The starting design was a 65-residue helical minibinder that lay with its first and third helices against a bacterial iron-binding protein containing a CDGSH-type zinc finger domain.

Starting binder: DKNDEEERLVYLFRKNRLLAFREDKKALKELKKVYKEIQKEDFDPDVKKNIKDYYEMFEEHMKKR

Target: MPKKQYRDYRGQAITIRFEPGRCIHAEECVKGAPAVFDAERRPWIDPDGDGADHVAAVIMRCPTGALQFERLDGGEAEPDAARCRVRVVEDGPLYVTGNLSLSHSGGERRMEKRVALCRCGASKNKPFCDNSHIETGFTDPAKVERTEEALEDDPGPGSLELSPAPDGPMLFTGPVLIQDGRGEACQVKSKGAFCRCGASGNKPFCDGSHRKVGFTAP

A model of the two together, with the target as the first chain:
Amino acid sequence: MPKKQYRDYRGQAITIRFEPGRCIHAEECVKGAPAVFDAERRPWIDPDGDGADHVAAVIMRCPTGALQFERLDGGEAEPDAARCRVRVVEDGPLYVTGNLSLSHSGGERRMEKRVALCRCGASKNKPFCDNSHIETGFTDPAKVERTEEALEDDPGPGSLELSPAPDGPMLFTGPVLIQDGRGEACQVKSKGAFCRCGASGNKPFCDGSHRKVGFTAP
Amino acid sequence: DKNDEEERLVYLFRKNRLLAFREDKKALKELKKVYKEIQKEDFDPDVKKNIKDYYEMFEEHMKKR
Repeated sequence: MPKKQYRDYRGQAITIRFEPGRCIHAEECVKGAPAVFDAERRPWIDPDGDGADHVAAVIMRCPTGALQFERLDGGEAEPDAARCRVRVVEDGPLYVTGNLSLSHSGGERRMEKRVALCRCGASKNKPFCDNSHIETGFTDPAKVERTEEALEDDPGPGSLELSPAPDGPMLFTGPVLIQDGRGEACQVKSKGAFCRCGASGNKPFCDGSHRKVGFTAP
Repeated sequence: DKNDEEERLVYLFRKNRLLAFREDKKALKELKKVYKEIQKEDFDPDVKKNIKDYYEMFEEHMKKR
């Protein structure tokens, strides 16, 4: 992966930070704040193009964390989520929200609030989704078996630790709600392993198939 | 300023890659234009290599379509 420094686009009331390699073109930013995010303009991000509360709200709709912000006006920062959630995206990644601790290869830890995780096996920016699932034709209906714990729709408070196993799944520890492709609460868990190789027969969870398909990843 | 242009072009590359794979012919033309521009510019060599790897992957997958 290229070493990338986030660029700060500083405005009067809000600073916007962008990491291009994590953008999957969900288009929440350009649709929600077109006066702020306009690829035909130089610089293409204008933090003063709309009210800071609106800009912050639009950024928080981005599923990947490619956009971040810092308030300069004393307005509300992006809140620490009391609860962590994983939504399995049909034919696509996992969208994870919460107070997240994500380990990368080499042991570096990043604190995140929104990430999109590859589960197709083909991302060139693992563990993050880079839309390679579309190019490889990855499919999964994002159906998740429902359990009794999910009836309360509340995993309890806490942070979620995400750690990729070399050549294997994304290990997770901490309270989390697992949602299916429609956003329905399906399971509450406190530890486990998400498939990131694309081959599990028990998606979104690992079933050991990464070994059979020779999956490699740090 | 140069970092802004690099980020803008990488954004456009990734957008047009997605759209071109979904058979948007204008996006395919734009993708090729943006790719060439990124490779000609004095941008971060690691970024240029990363974009080249994605472009080659895109071409390979398009041949299978």

Helix 1 supplied most of the interface. Its early turns met target Tyr9, Pro20 and the loop from Ala39 to Trp44, with binder Tyr11 nestled among target Phe18, Cys23, His25, Ala39 and Trp44. Its far end joined helix 3 over a second target patch, from Lys124 to Glu135. All structures and outcomes here were computed from models of the interface, not measured.

## Mutant 1: R22V

Binder Arg22, at the end of helix 1, only grazed target Ile134. The swap to valine left predicted affinity about the same. Valine made equally little contact, suggesting a peripheral position, and the baseline stood.

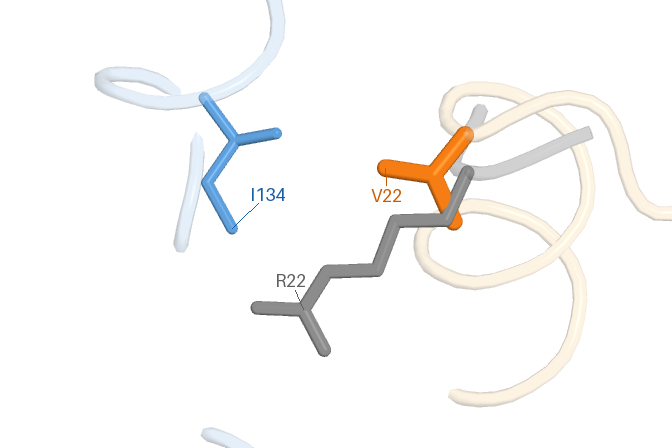
R22V near target Ile134, with the old side chain gray, the new one orange and target residues blue. The close-ups each come from a single predicted structure, whose polar contacts are dashed; some don't hold up in repeat predictions, and the text doesn't count them.

## Mutant 2: V10W

Binder Val10 in helix 1 rested against target Pro20. With tryptophan there, the mutant scored level with the baseline and was set aside. The larger ring also reached target Gln5, apparently adding little of value.

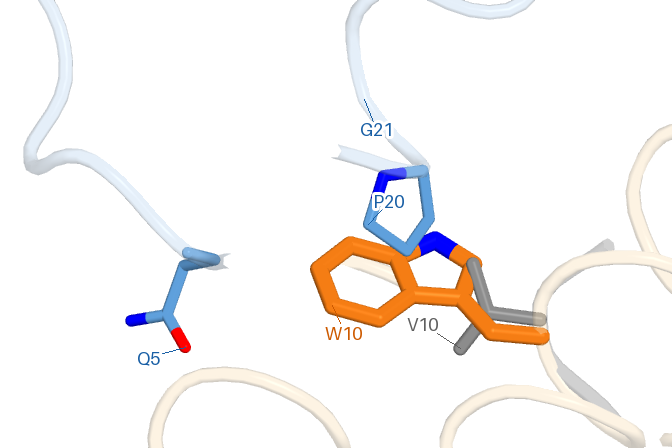
V10W with target Gln5, Pro20 and Gly21.

## Mutant 3: H61N

In helix 3, binder His61 lay against target Glu135 and hydrogen-bonded to it. Predicted affinity increased with asparagine, and this mutant became the baseline. Asn61 made the same contacts, so they do not explain the gain.

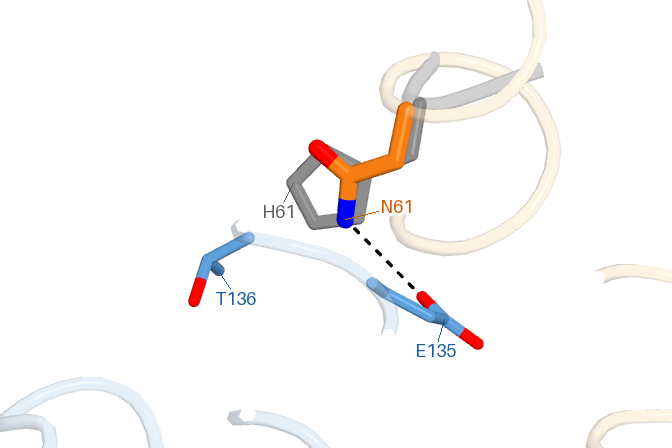
H61N beside target Glu135 and Thr136.

## Mutant 4: D4W

Binder Asp4, early in helix 1, touched target Pro43 and hydrogen-bonded to target Tyr9 and the Trp44 backbone. Tryptophan made no appreciable difference to predicted affinity, so aspartate stayed. The ring lay against target Tyr9, Arg42 and Pro43, while binder Asp46 gained a salt bridge to target Lys3. These contacts may have offset the lost hydrogen bonds.

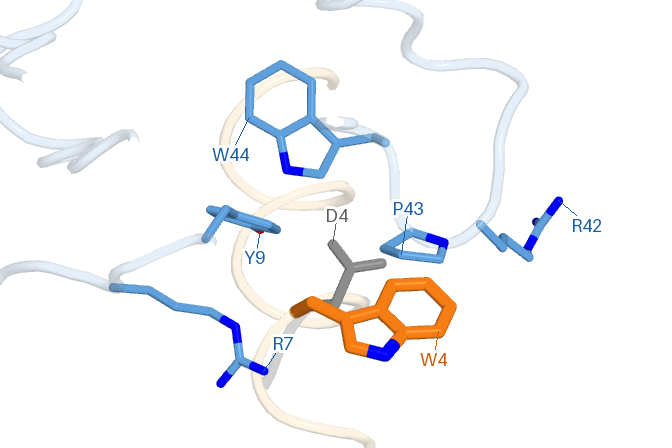
D4W among target Arg7, Tyr9, Arg42, Pro43 and Trp44.

## Mutant 5: E6Q

Binder Glu6 in helix 1 formed a salt bridge with target Lys4. The glutamine mutant was about as likely to bind, by the model, and was not kept. Gln6 had no lasting target contact, so the bridge probably contributed little.

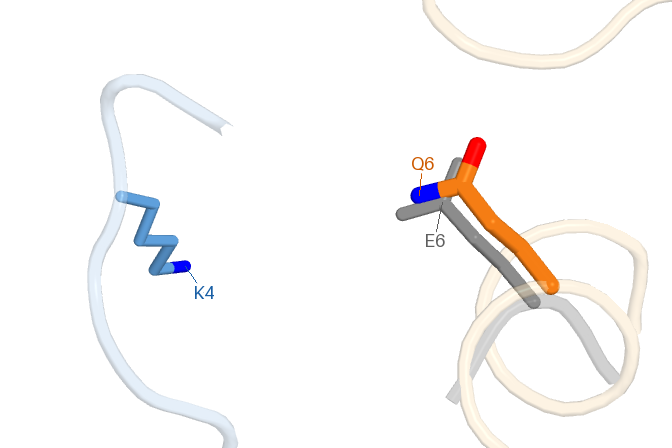
E6Q near target Lys4.

## Mutant 6: E5R

Binder Glu5 in helix 1 was salt-bridged to target Arg42. Predicted affinity decreased with arginine, and glutamate stayed. Arg5 found no stable partner, plausibly because like charges repelled. The binder also lost contacts from Asp4, Arg8 and Leu12 to target Tyr9, Trp44 and Ala39, respectively.

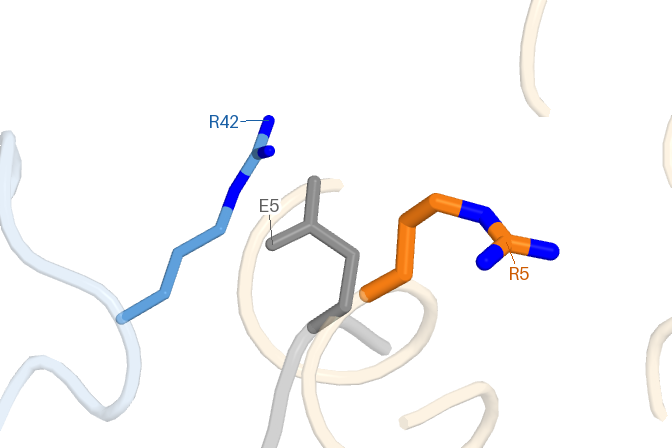
E5R near target Arg42.

## Mutant 7: E7S

Binder Glu7 in helix 1 touched target Pro20 and hydrogen-bonded to target Tyr9 and the Arg7 backbone. The serine mutant scored above the baseline and replaced it. Ser7 hydrogen-bonded to target Tyr9 and Trp44, suggesting that a short hydroxyl side chain fitted better here. Binder Asn3 now met target Arg7, although binder Arg8 lost touch with target Arg42 and binder Tyr11 lost its backbone hydrogen bond to target His25.

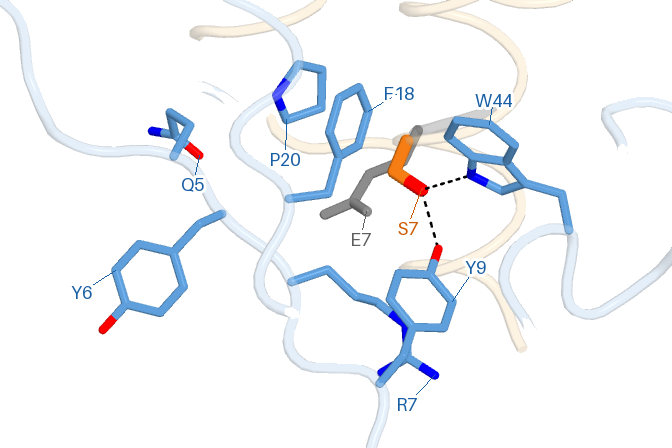
E7S among target Arg7, Tyr9, Phe18, Pro20 and Trp44.

## Mutant 8: D44F

Asp44, in a binder loop, just brushed target Gln5. Swapping in phenylalanine left predicted affinity essentially unchanged, and the baseline stood. The ring made no consistent target contact, presumably lacking a hydrophobic surface within reach.

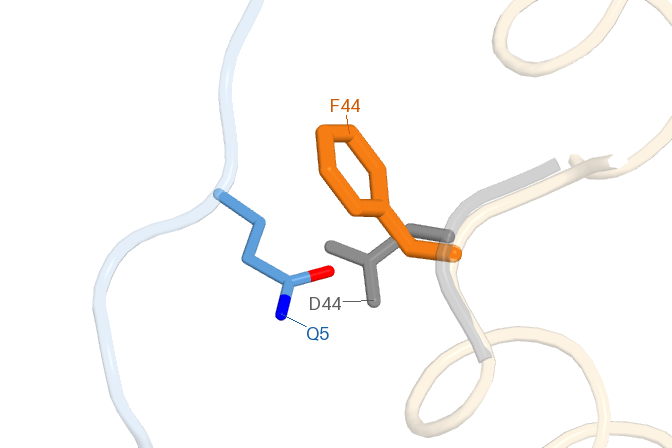
D44F near target Gln5.

## Mutant 9: V10Q

Binder Val10 still sat against target Pro20. Glutamine made the design more likely to bind, by the model, and was carried forward. Gln10 kept that contact, binder Arg14 shifted its packing from target Gly21 to Pro20, and binder Arg8 again touched target Arg42. Since tryptophan had not helped, the gain may reflect these neighbors settling more than added bulk.

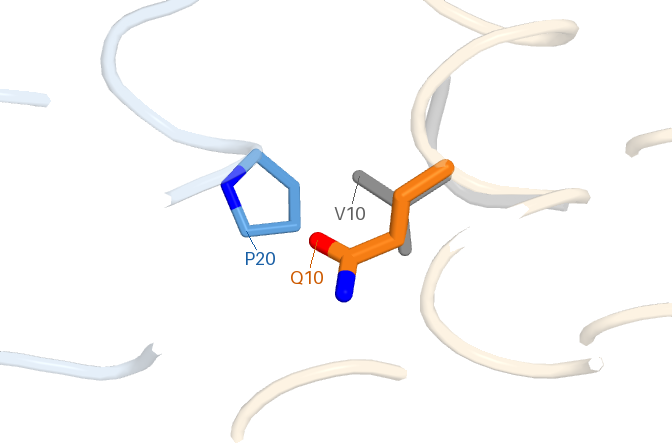
V10Q beside target Pro20.

## Mutant 10: R14D

Binder Arg14, midway along helix 1, lay against target Pro20 and hydrogen-bonded to its backbone. The aspartate mutant scored below the baseline and was dropped. Asp14 touched target His25 instead, other contacts with that histidine rearranged, and binder Arg17 and Met57 lost target Ser132. Aspartate is short and cannot donate a hydrogen bond to a backbone carbonyl, which probably mattered.

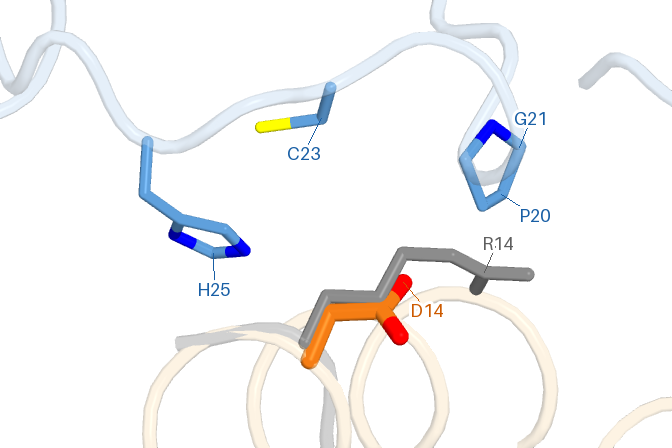
R14D with target Pro20, Gly21, Cys23 and His25.

## Mutant 11: N50M

Binder Asn50 in helix 3 scarcely reached target Lys124. Predicted affinity held steady with methionine, which was not adopted. Met50 formed no persistent target contact, so its hydrophobic length apparently went unused.

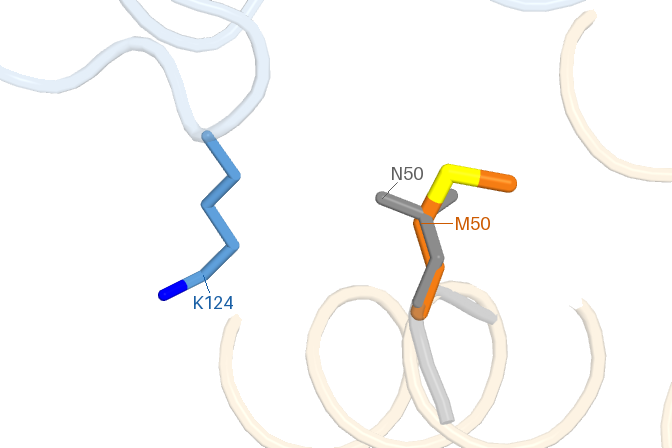
N50M near target Lys124.

## Mutant 12: Y54Q

Binder Tyr54 in helix 3 leaned on target Lys124 and Asp130, hydrogen-bonding to the latter. Glutamine scored about even with the baseline, and tyrosine remained. Gln54 preserved the lysine contact and the hydrogen bond, so an aromatic ring seemed dispensable. Binder Asn50 gained a hydrogen bond to the target Lys124 backbone, while binder Asn61 lost its bond to target Glu135.

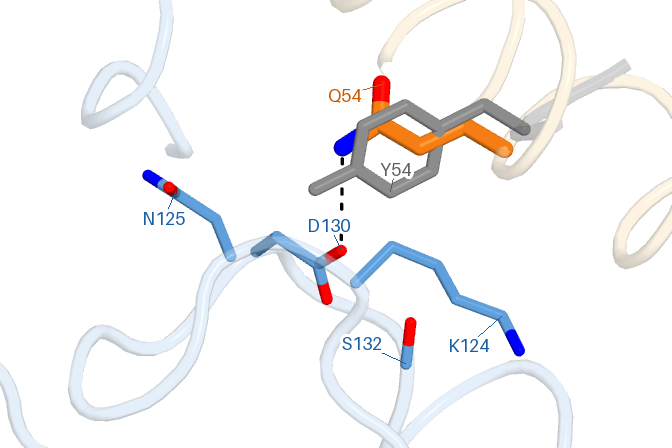
Y54Q with target Lys124, Asn125, Asp130 and Ser132.

## Mutant 13: E23G

Binder Glu23, in the loop after helix 1, had no regular target partner. With glycine, binding was modelled as no more or less likely, and the baseline stood. Gly23 also made no lasting contact, consistent with a position outside the interface.

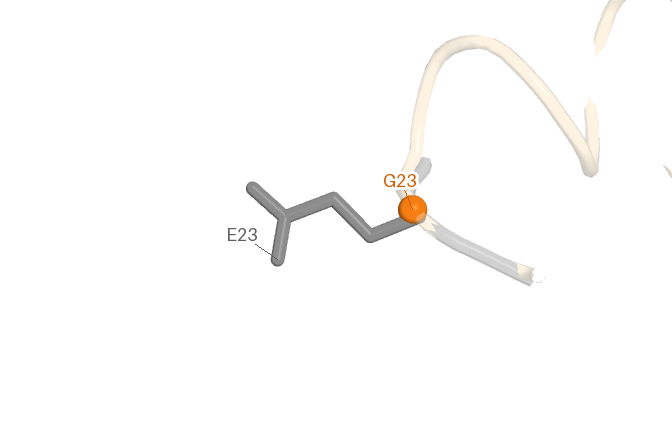
E23G, with no target residue close enough to be drawn.

## Mutant 14: N61H

Binder Asn61 touched and hydrogen-bonded to target Glu135. Restoring histidine left predicted affinity about the same, so asparagine stayed. His61 kept both interactions, though binder Arg17 and Met57 lost target Ser132. Asparagine's earlier advantage did not reappear and may have depended on the surrounding sequence.

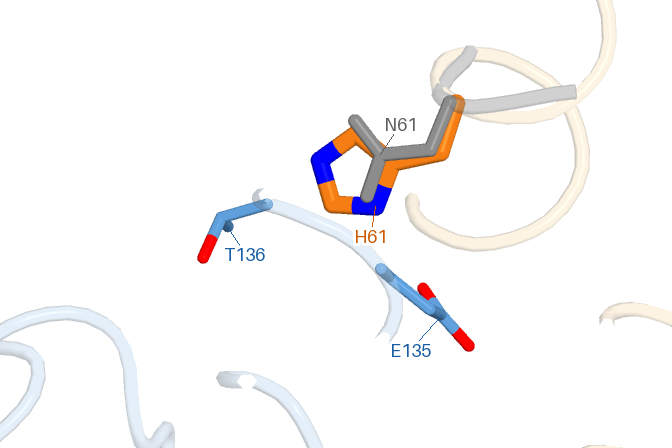
N61H beside target Glu135 and Thr136.

## Mutant 15: N3L

Binder Asn3, at the start of helix 1, rested against target Arg7. The leucine mutant scored on a par with the baseline and was not kept. Leu3 made the same contact, which apparently did not require a polar group.

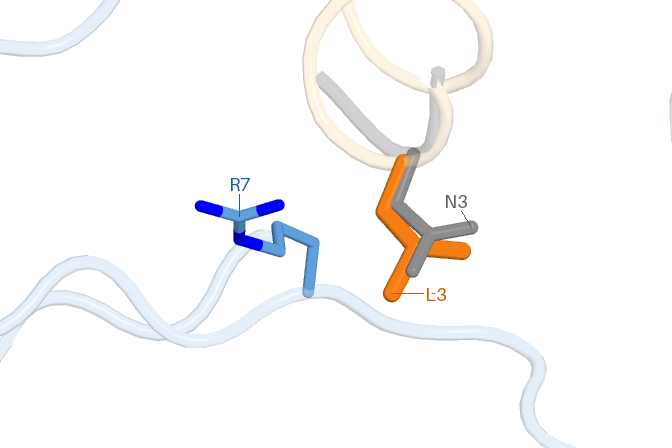
N3L beside target Arg7.

## Mutant 16: R8A

Binder Arg8 in helix 1 hydrogen-bonded to the target Ala39 backbone and touched target Ala39, Trp44 and the like-charged Arg42. Alanine neither raised nor lowered predicted affinity appreciably, and arginine remained. Ala8 still met target Arg42 and Trp44, and binder Glu5 gained packing against that arginine. Relief of charge repulsion may have balanced the lost hydrogen bond.

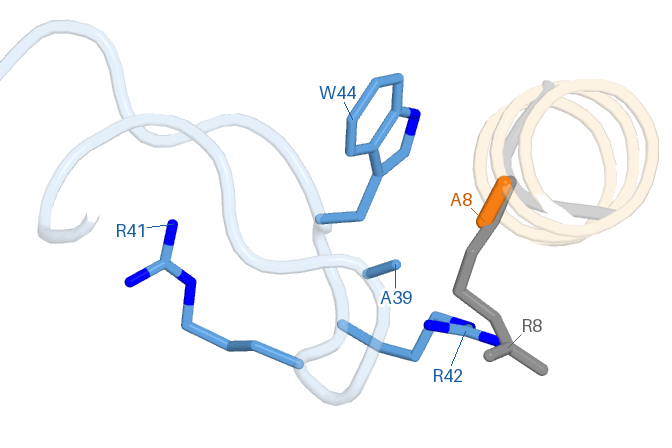
R8A with target Ala39, Arg41, Arg42 and Trp44.

## Mutant 17: D4E

Binder Asp4 sat against target Tyr9 and Pro43, hydrogen-bonding to that tyrosine and the target Trp44 backbone. Predicted affinity decreased sharply with glutamate, and the swap was rejected. Glu4 only skimmed target Arg42, and the whole binder shifted. Binder Tyr11 lost target Phe18 and Cys23, and binder Arg14 lost its packing against target Pro20. The extra methylene probably spoiled the hydrogen-bond geometry without offering tryptophan's compensating surface.

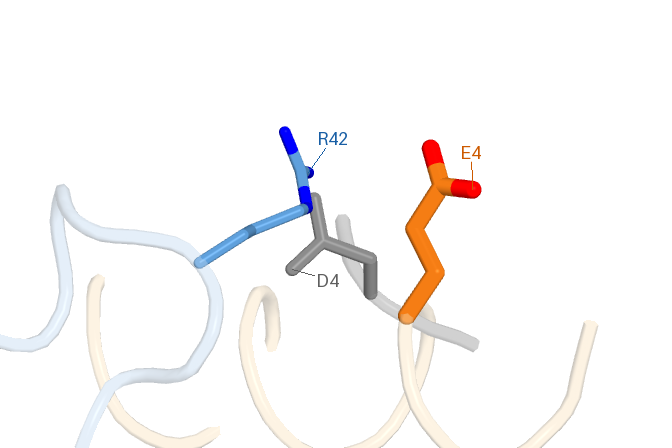
D4E near target Arg42, with the old binder laid onto the new pose.

## Mutant 18: F21W

Binder Phe21, late in helix 1, covered target Ile134 and Glu135. Tryptophan scored much like the baseline, so phenylalanine stayed. Trp21 touched the same residues, suggesting that the smaller ring already sufficed.

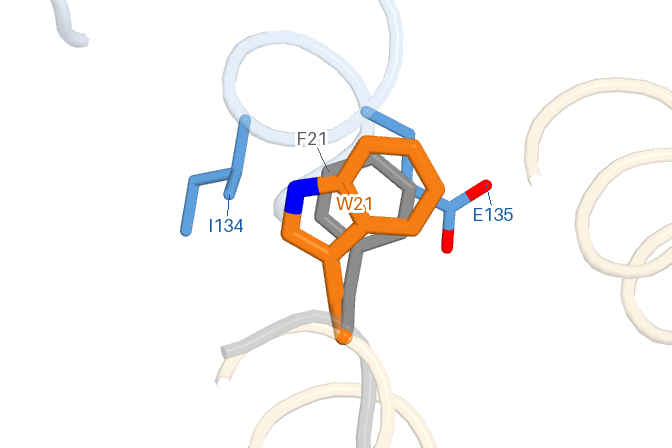
F21W beside target Ile134 and Glu135.

## The final design and what the target favors

The best design carried E7S, V10Q and H61N. It scored far above the start, with a confidently predicted interface.

Final binder: DKNDEESRLQYLFRKNRLLAFREDKKALKELKKVYKEIQKEDFDPDVKKNIKDYYEMFEENMKKR

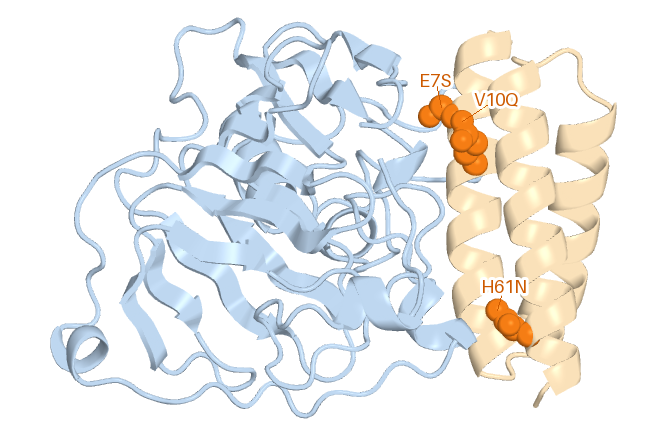
The final complex, with the target pale blue, the binder pale orange and side chains that differ from the start as orange spheres.

The predictions favor a closely fitted polar face on helix 1: Asp4 and a small Ser7 bonding to target Tyr9 and Trp44, an acidic residue at position 5 opposite target Arg42, and Gln10 and Arg14 beside target Pro20. Binder Tyr11 occupied a largely hydrophobic patch and binder Arg17 paired with target Glu135, but neither was varied, so their importance is inferred from contacts alone.

At the second patch, the models accept phenylalanine or tryptophan at binder position 21 over target Ile134, and hydrogen-bond donors at positions 54 and 61 facing target Asp130 and Glu135. Asparagine at 61 was preferred in only one of two comparisons. Swaps at binder positions 3, 6, 8, 22, 23, 44 and 50 made little difference. The predictions argue against reversing the charge at position 5 or 14 and, most strongly, against lengthening Asp4 to glutamate.